# Substitutions in a minibinder against S100 beta

The target was S100 calcium binding protein, beta (neural), from Percomorphaceae: MTDLQSSMSTFIAVFQKYSGREGDKHKLKKSELKELLQDELPDLMEHVRDPAALDSLMESLDADGDAECDFQEFMTLVSMVTVCCHQFFQHEDE

The starting binder was an 80-residue helical minibinder: MTKEELLRLIDRFYEELERVARRYVGLNDPEYNAIFLLLDAYRGSIEDADLSDEELEREARIGRRAMRRGKRYLKRKRNQ

The two are predicted to dock like this:
């Protein structure tokens, strides 16, 4: 299994770990998404001071307005954060 | 530079980013909100870190570059 295949499998597994807790097991409630980010991205989230920052991002990604996050919206969030880190906050090359 | 000087620079980044977002994309734009979240986390990490003057200067250079890139992205995104 390649590193990319492992990474893709890990994204799916992490999503399922939190989405299976309440309600629709194929979607994340807002609370489940916050828990996912706090547990899986602790270094980032421990430094977030403005509680509205995450809420606003999640709201902007909620395409169908149901206050839940499906796997596609979750991957959009991961993509946005990853791209921002890569494009705007590179520490290794600057 | 001092930590306090860097934190003030970052506070100006918030103001600049919001101004650009209001003008070009709106405050409900996902790219704006992702940049805002990362800037907030970055500010918090600076508050918590014990950085030398040289390390603070390096962070300031990275932050200025990041802000230029973020503003340029937002301007191009909605005007294309």
């Amino acid at each position: 299994m390649t590193d990319l295949q492992s990474s893709m499998s890990t994204f799916i597994a992490v999503f399922q770990k939190y989405s299976g807790r309440e309600g629709d097991k194929h979607k994340l409630k807002k609370s489940e998404l916050k828990e996912l980010l706090q547990d899986e991205l602790p270094d980032l989230m421990e430094h977030v001071r403005d509680p509205a920052a995450l809420d606003s991002l999640m709201e902007s990604l909620d395409a169908d307005g149901d206050a839940e996050c499906d796997f596609q919206e979750f991957m959009t969030l991961v993509s946005m954060v990853t791209v921002c880190c890569h494009q705007f906050f590179q520490h290794e090359d600057e | 530079m001092t930590k306090e000087e860097l934190l003030r620079l970052i506070d100006r980044f918030y103001e600049e980013l919001e101004r650009v977002a209001r003008r070009y994309v709106g405050l409900n734009d996902p790219e704006y909100n992702a940049i805002f979240l990362l800037l907030d986390a970055y500010r918090g990490s600076i508050e918590d870190a014990d950085l030398s003057d040289e390390e603070l200067e390096r962070e300031a250079r990275i932050g200025r570059r990041a802000m230029r890139r973020g503003k340029r992205y937002l301007k191009r995104k909605r005007n294309q």

The site combined a hydrophobic surface, including target Leu44, Leu57, Met80, Cys84, Phe88 and Phe89, with a polar edge at target His47, Arg49 and Asp50. Binder helix 2 lay across both, while helix 3 met the region around target Phe88.

All structures and effects on binding here were computational predictions, and none was measured. Each mutant carried substitutions in the binder and was compared with its parent, the best design up to that point.

## Ala41Leu + Arg65Ile

Ala41, in helix 2, rested against target Leu44 and His47, while Arg65, in helix 3, had no stable partner. The mutant gave a large predicted loss and was set aside. It could not be placed reliably on the target, so crowding by leucine is only a possible explanation.

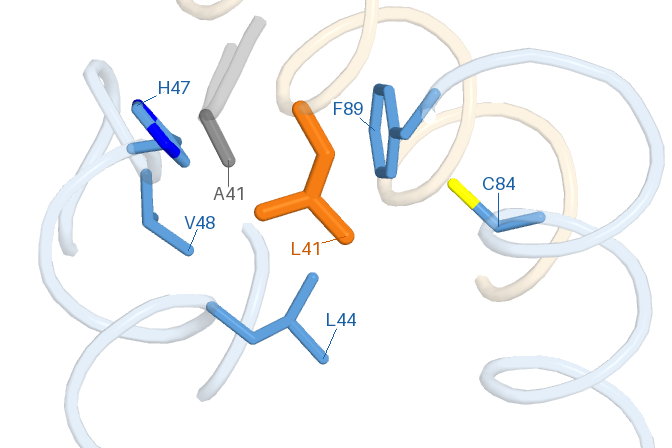
Ala41Leu near target Leu44, His47 and Val48, with the old side chain gray, the new one orange and target residues blue. Throughout, dashed lines are the polar contacts of just the one model drawn; some don't hold up in repeat predictions, and the text doesn't count them.

## Ala41Phe + Arg69Gln

The same alanine was replaced along with Arg69 of helix 3, which hydrogen-bonded to the backbone of target Gln87 and lay against Phe88. Predicted affinity decreased, and the parent stayed.

Phe41 kept alanine's partners, but binder Leu38 lost target Leu44 and binder Ser45 lost target His47, as if the ring had displaced its neighbors. Gln69 only grazed arginine's former partners, so either substitution could have contributed.

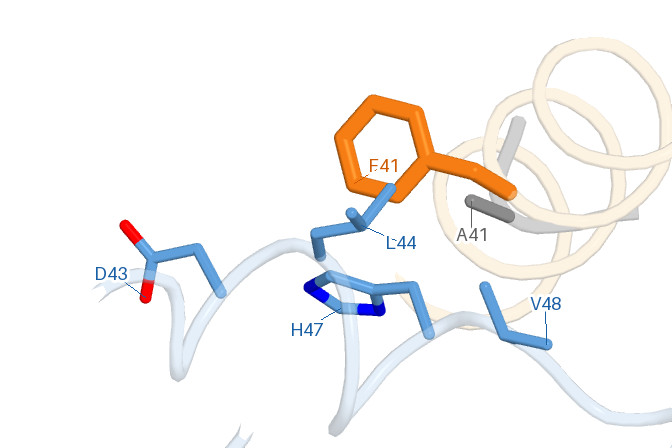
Ala41Phe beside target Asp43, Leu44, His47 and Val48.

## Asp40Tyr + Arg58Gln

Asp40, in helix 2, hydrogen-bonded to the target backbone at Arg49 and Asp50. Arg58, in helix 3, brushed the target's tail at His91, Glu92 and Glu94. Predicted affinity fell sharply, and the pair was dropped.

No dependable model of the complex emerged. A small carboxylate suits backbone amides in a loop, and tyrosine probably could not reproduce that fit.

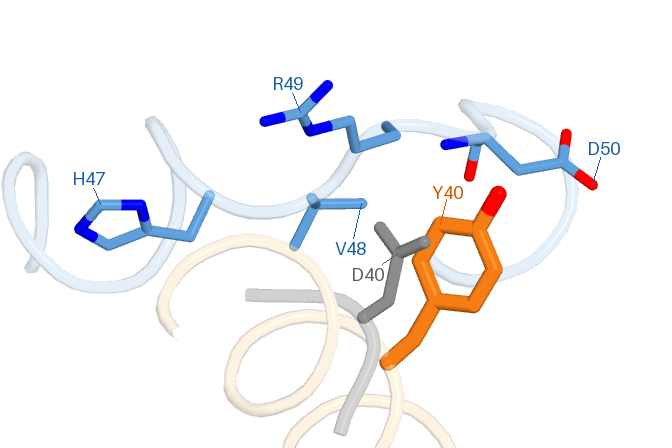
Asp40Tyr with target His47, Val48, Arg49 and Asp50.

## Ile35Met + Arg58Lys

Ile35, in helix 2, leaned on target Phe88, and Arg58 skimmed the target's tail. Predicted affinity was essentially unchanged, so the parent remained. Met35 lightly touched target Cys84 and Lys58 had no lasting contact, suggesting that neither original interaction was essential.

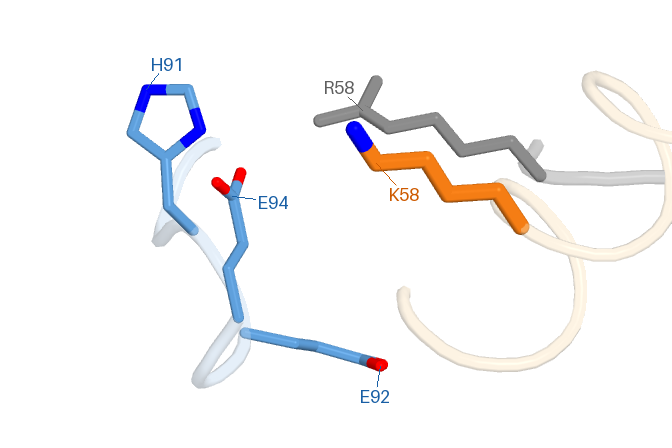
Arg58Lys near target His91, Glu92 and Glu94.

## Asp40Phe + Ile62Met

Asp40, bonded to the target loop, was replaced together with Ile62 of helix 3, which grazed target Phe88 and His91. A large predicted loss ruled the mutant out.

Its binding position was uncertain. Phenylalanine cannot make aspartate's hydrogen bonds, and the similar result with tyrosine pointed to position 40, although neither substitution was tested alone.

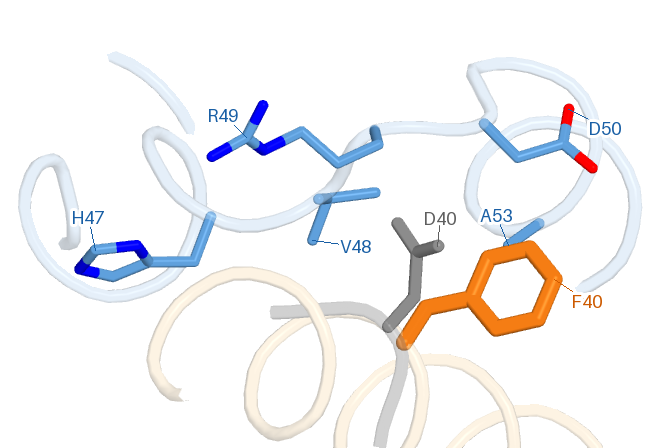
Asp40Phe beside target Val48, Arg49, Asp50 and Ala53.

## Leu37Phe + Ser45Pro

In helix 2, Leu37 nestled among target Val48, Ala53 and Leu54, and Ser45 met target His47. Predicted affinity decreased steeply, leaving the parent in place.

The model gave no trustworthy contacts. Phenylalanine may have overfilled the pocket, or proline, which lacks a backbone amide hydrogen, may have disrupted the helix.

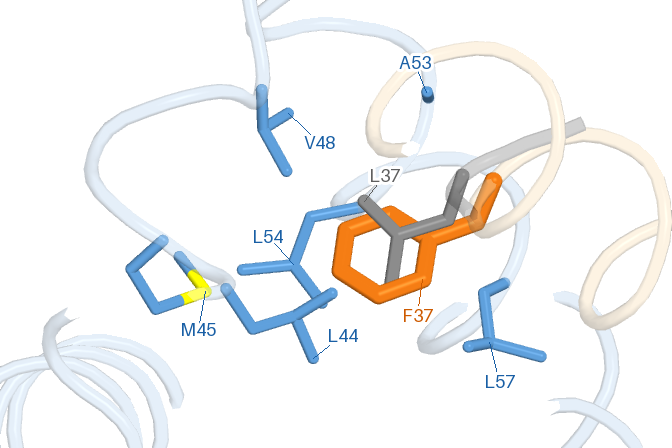
Leu37Phe among target Val48, Ala53, Leu54 and Leu57.

## Tyr42Leu + Arg65Lys

Neither Tyr42 in helix 2 nor Arg65 in helix 3 touched the target consistently. The result was a predicted loss, and the parent was retained.

The new residues also lacked stable partners, but binder Leu37 lost contact with target Leu54. The contacts offered no direct explanation, though altered packing within the binder was possible.

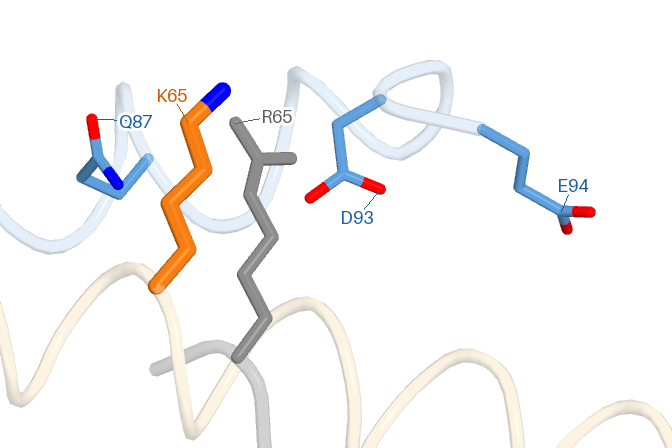
Arg65Lys with target Gln87, Asp93 and Glu94.

## Ser45Tyr + Arg58Asn

Ser45 sat against target His47, and Arg58 lay loosely by the target's tail. Predicted affinity held level, and neither substitution was kept. Tyr45 still met His47, while Asn58 had no regular partner. Position 45 apparently had room for a ring.

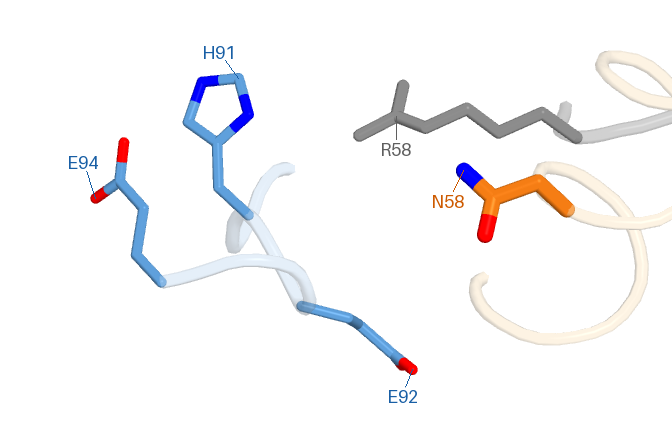
Arg58Asn near target His91, Glu92 and Glu94.

## Glu59Lys + Arg69Glu

These substitutions reversed charges in helix 3, where Glu59 had no persistent contact and Arg69 engaged target Gln87 and Phe88. The prediction showed little change, so the parent stood.

Lys59 remained unengaged and Glu69 just reached Gln87. Arginine's hydrogen bond therefore seemed dispensable, making Phe41 the likelier cause of the predicted loss with Ala41Phe + Arg69Gln.

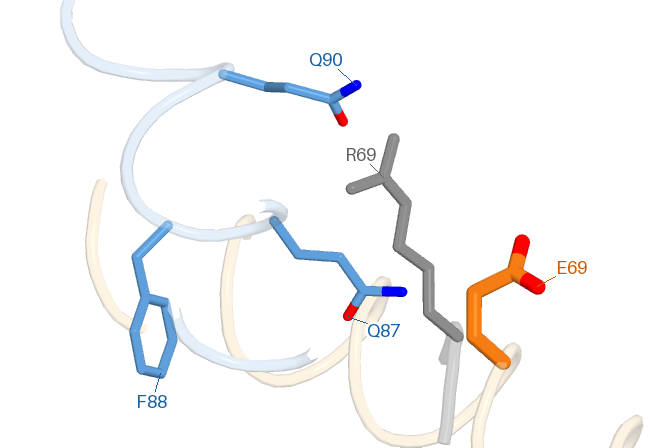
Arg69Glu beside target Gln87, Phe88 and Gln90.

## Ala34Gly + Ser45Thr

Ala34, in helix 2, lightly touched target Leu57, Met80 and Cys84, while Ser45 contacted target His47. Predicted affinity decreased, and the mutant was discarded.

Thr45 added a hydrogen bond to His47 and binder Arg69 gained packing against target Gln87, but Gly34 no longer reached Cys84. Glycine's missing methyl group and poor helix propensity may have outweighed the additions.

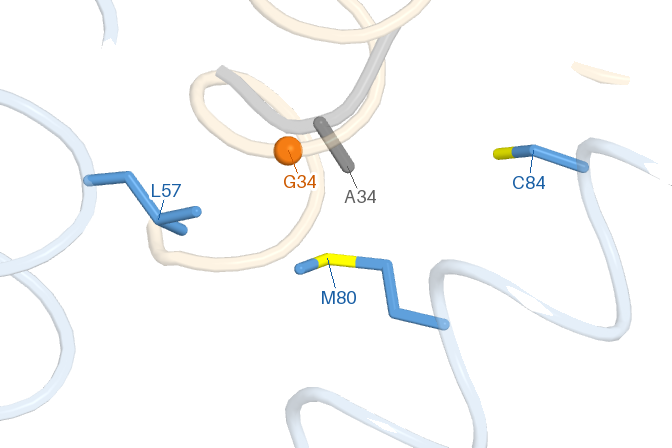
Ala34Gly with target Leu57, Met80 and Cys84.

## Phe36Tyr + Tyr73Arg

Phe36, in helix 2, lay on target Ala53, and Tyr73, in helix 3, lay on target Phe88. This mutant produced a predicted gain and became the parent.

Tyr36 kept Ala53 while packing against and hydrogen-bonding to target Asp50. Arg73 only skimmed target Val83, Cys84 and Gln87. Offering a hydroxyl to a carboxylate without giving up the ring plausibly helped, though the substitutions were not separated.

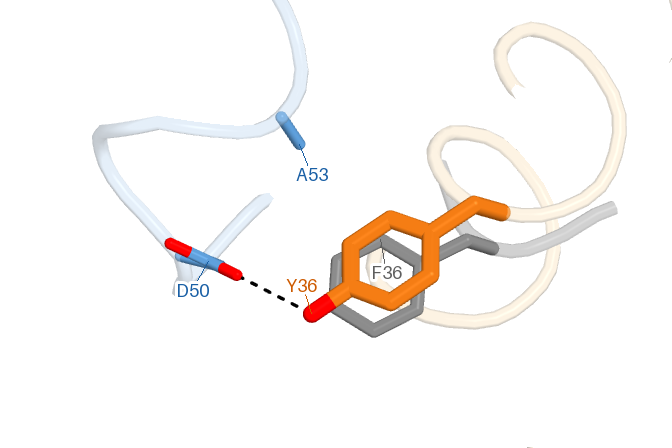
Phe36Tyr beside target Asp50 and Ala53.

## Asn28Arg + Glu31Leu

In the new parent, loop residue Asn28 rested on target Ser60, and Glu31 of helix 2 grazed target Met80. Predicted affinity stayed about the same, and the pair was not adopted. Leu31 settled against Met80 while Arg28 loosened from Ser60, so the effects may have offset each other.

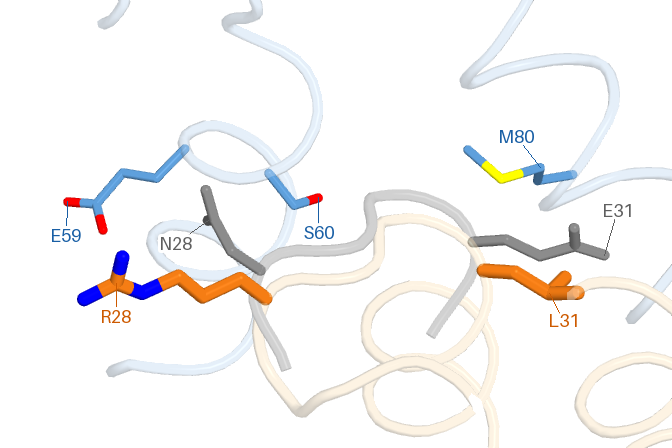
Asn28Arg + Glu31Leu near target Glu59, Ser60 and Met80.

## Ile62Val + Arg73Thr

Ile62 now sat against target Phe88 and His91, while Arg73 lay loosely by target Val83, Cys84 and Gln87. The predicted effect was neutral, and the parent continued.

Val62 met target Phe89 instead, and Thr73 had no stable partner. Arginine itself thus seemed unnecessary at position 73.

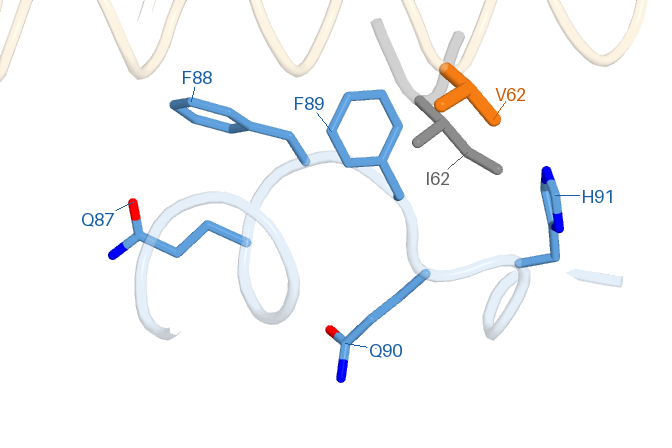
Ile62Val with target Phe88, Phe89 and His91.

## Asp48Glu + Ala66Tyr

Binder Asp48, in helix 2, packed against and hydrogen-bonded to target His47 and formed a salt bridge with target Arg49. Ala66, in helix 3, touched target Gln87 and Phe88. Predicted affinity increased, and both substitutions were carried forward.

Glu48 kept the salt bridge but lost His47 and approached the like-charged target Glu46. Tyr66 lay against target Cys84 and Phe88. Elsewhere, binder Arg69 gained a hydrogen bond to target Gln90, and binder Arg58 lost its packing against target His91. Either the longer acid or the added aromatic surface could have helped.

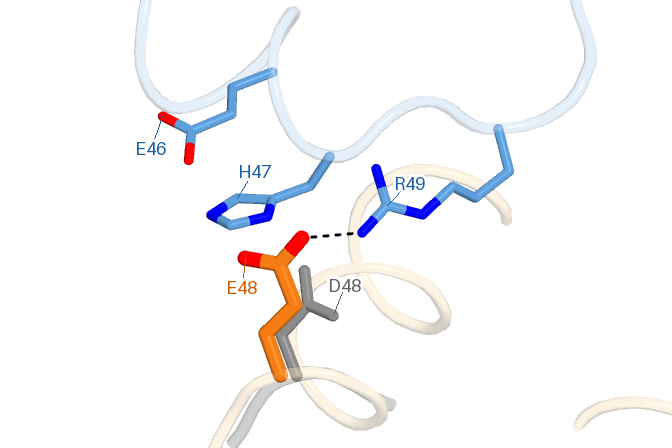
Asp48Glu beside target Glu46, His47 and Arg49.

## Leu38Val + Tyr66Ala

Leu38, in helix 2, contacted target Cys84 and Cys85. Tyr66, here returned to alanine, contacted target Cys84 and Phe88. A predicted gain made this mutant the parent.

Val38 reached both cysteines plus target Phe88 and Phe89, and Ala66 met target Gln87 and Phe88. Binder Leu39 and Met67 gained contact with Phe88, as did binder Tyr42 with Phe89. Binder Asp40 lost packing against target Asp50, and binder Arg69 lost its bond to target Gln90. Together, the smaller side chains probably let the target's rings settle closer.

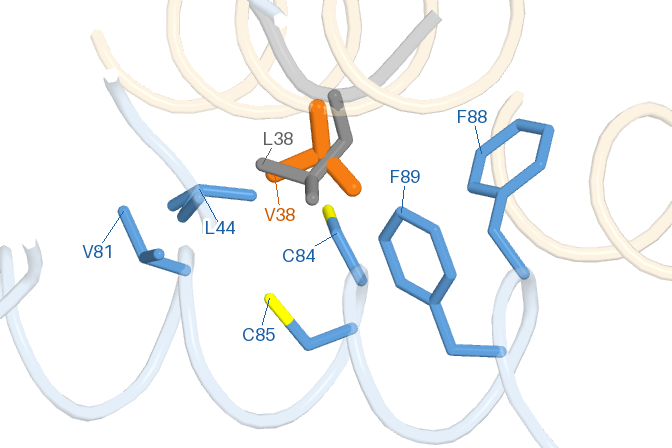
Leu38Val among target Cys84, Cys85, Phe88 and Phe89.

## Val38Gly + Glu48Asp

Val38 sat among target Cys84, Cys85, Phe88 and Phe89, while Glu48 now bonded to target His47 as well as Arg49. The outcome was a predicted loss, and the parent was kept.

Asp48 preserved those polar interactions, but Gly38 only brushed Cys84 and the rings. Binder Ala41 lost target His47 and binder Met67 lost target Phe88, although binder Asp40 regained packing against target Asp50. Glycine likely left a cavity or loosened the helix.

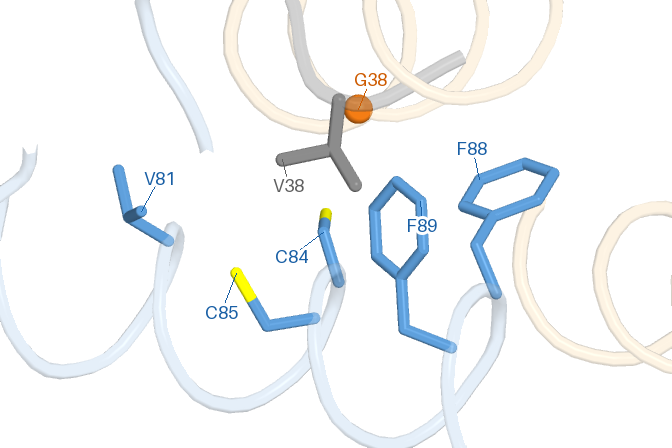
Val38Gly with target Cys84, Cys85, Phe88 and Phe89.

## The best design

The Leu38Val + Tyr66Ala mutant ranked highest, with a large predicted gain over the start. Its net substitutions were Phe36Tyr + Leu38Val + Asp48Glu + Tyr73Arg, and its interface was modelled with confidence.

Its sequence was: MTKEELLRLIDRFYEELERVARRYVGLNDPEYNAIYLVLDAYRGSIEEADLSDEELEREARIGRRAMRRGKRRLKRKRNQ

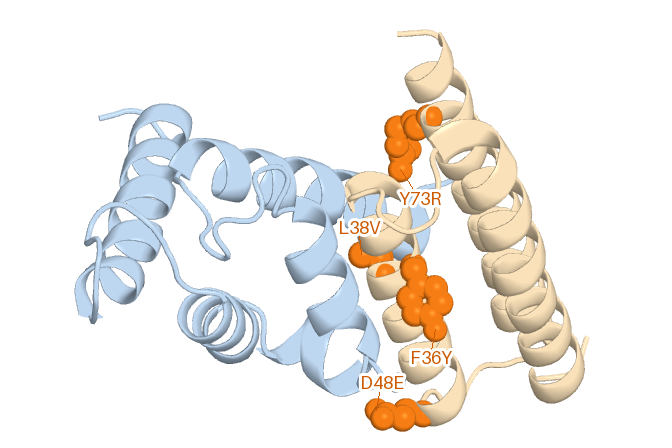
The final complex, with the target pale blue, the binder pale orange and side chains that differ from the start as orange spheres.

## What this target wants from a binder

Because substitutions came in pairs, preferences at single positions remain inferences. The predictions favored an interface carried mainly by binder helix 2. At the polar edge, they favored Asp40 against the target loop backbone, Tyr36 bonded to target Asp50, and an acid at binder position 48 facing target Arg49.

On the hydrophobic surface, they favored modest side chains: binder Ala34, Leu37, Val38 and Ala41, with Ala66 alongside Val38 and Tyr42 retained near target Phe88 and Phe89. Binder positions 58, 69 and 73 appeared more permissive.

The predictions argued against aromatics at binder position 40, bulk at 41, glycine at 34 or 38, and Phe37 combined with Pro45.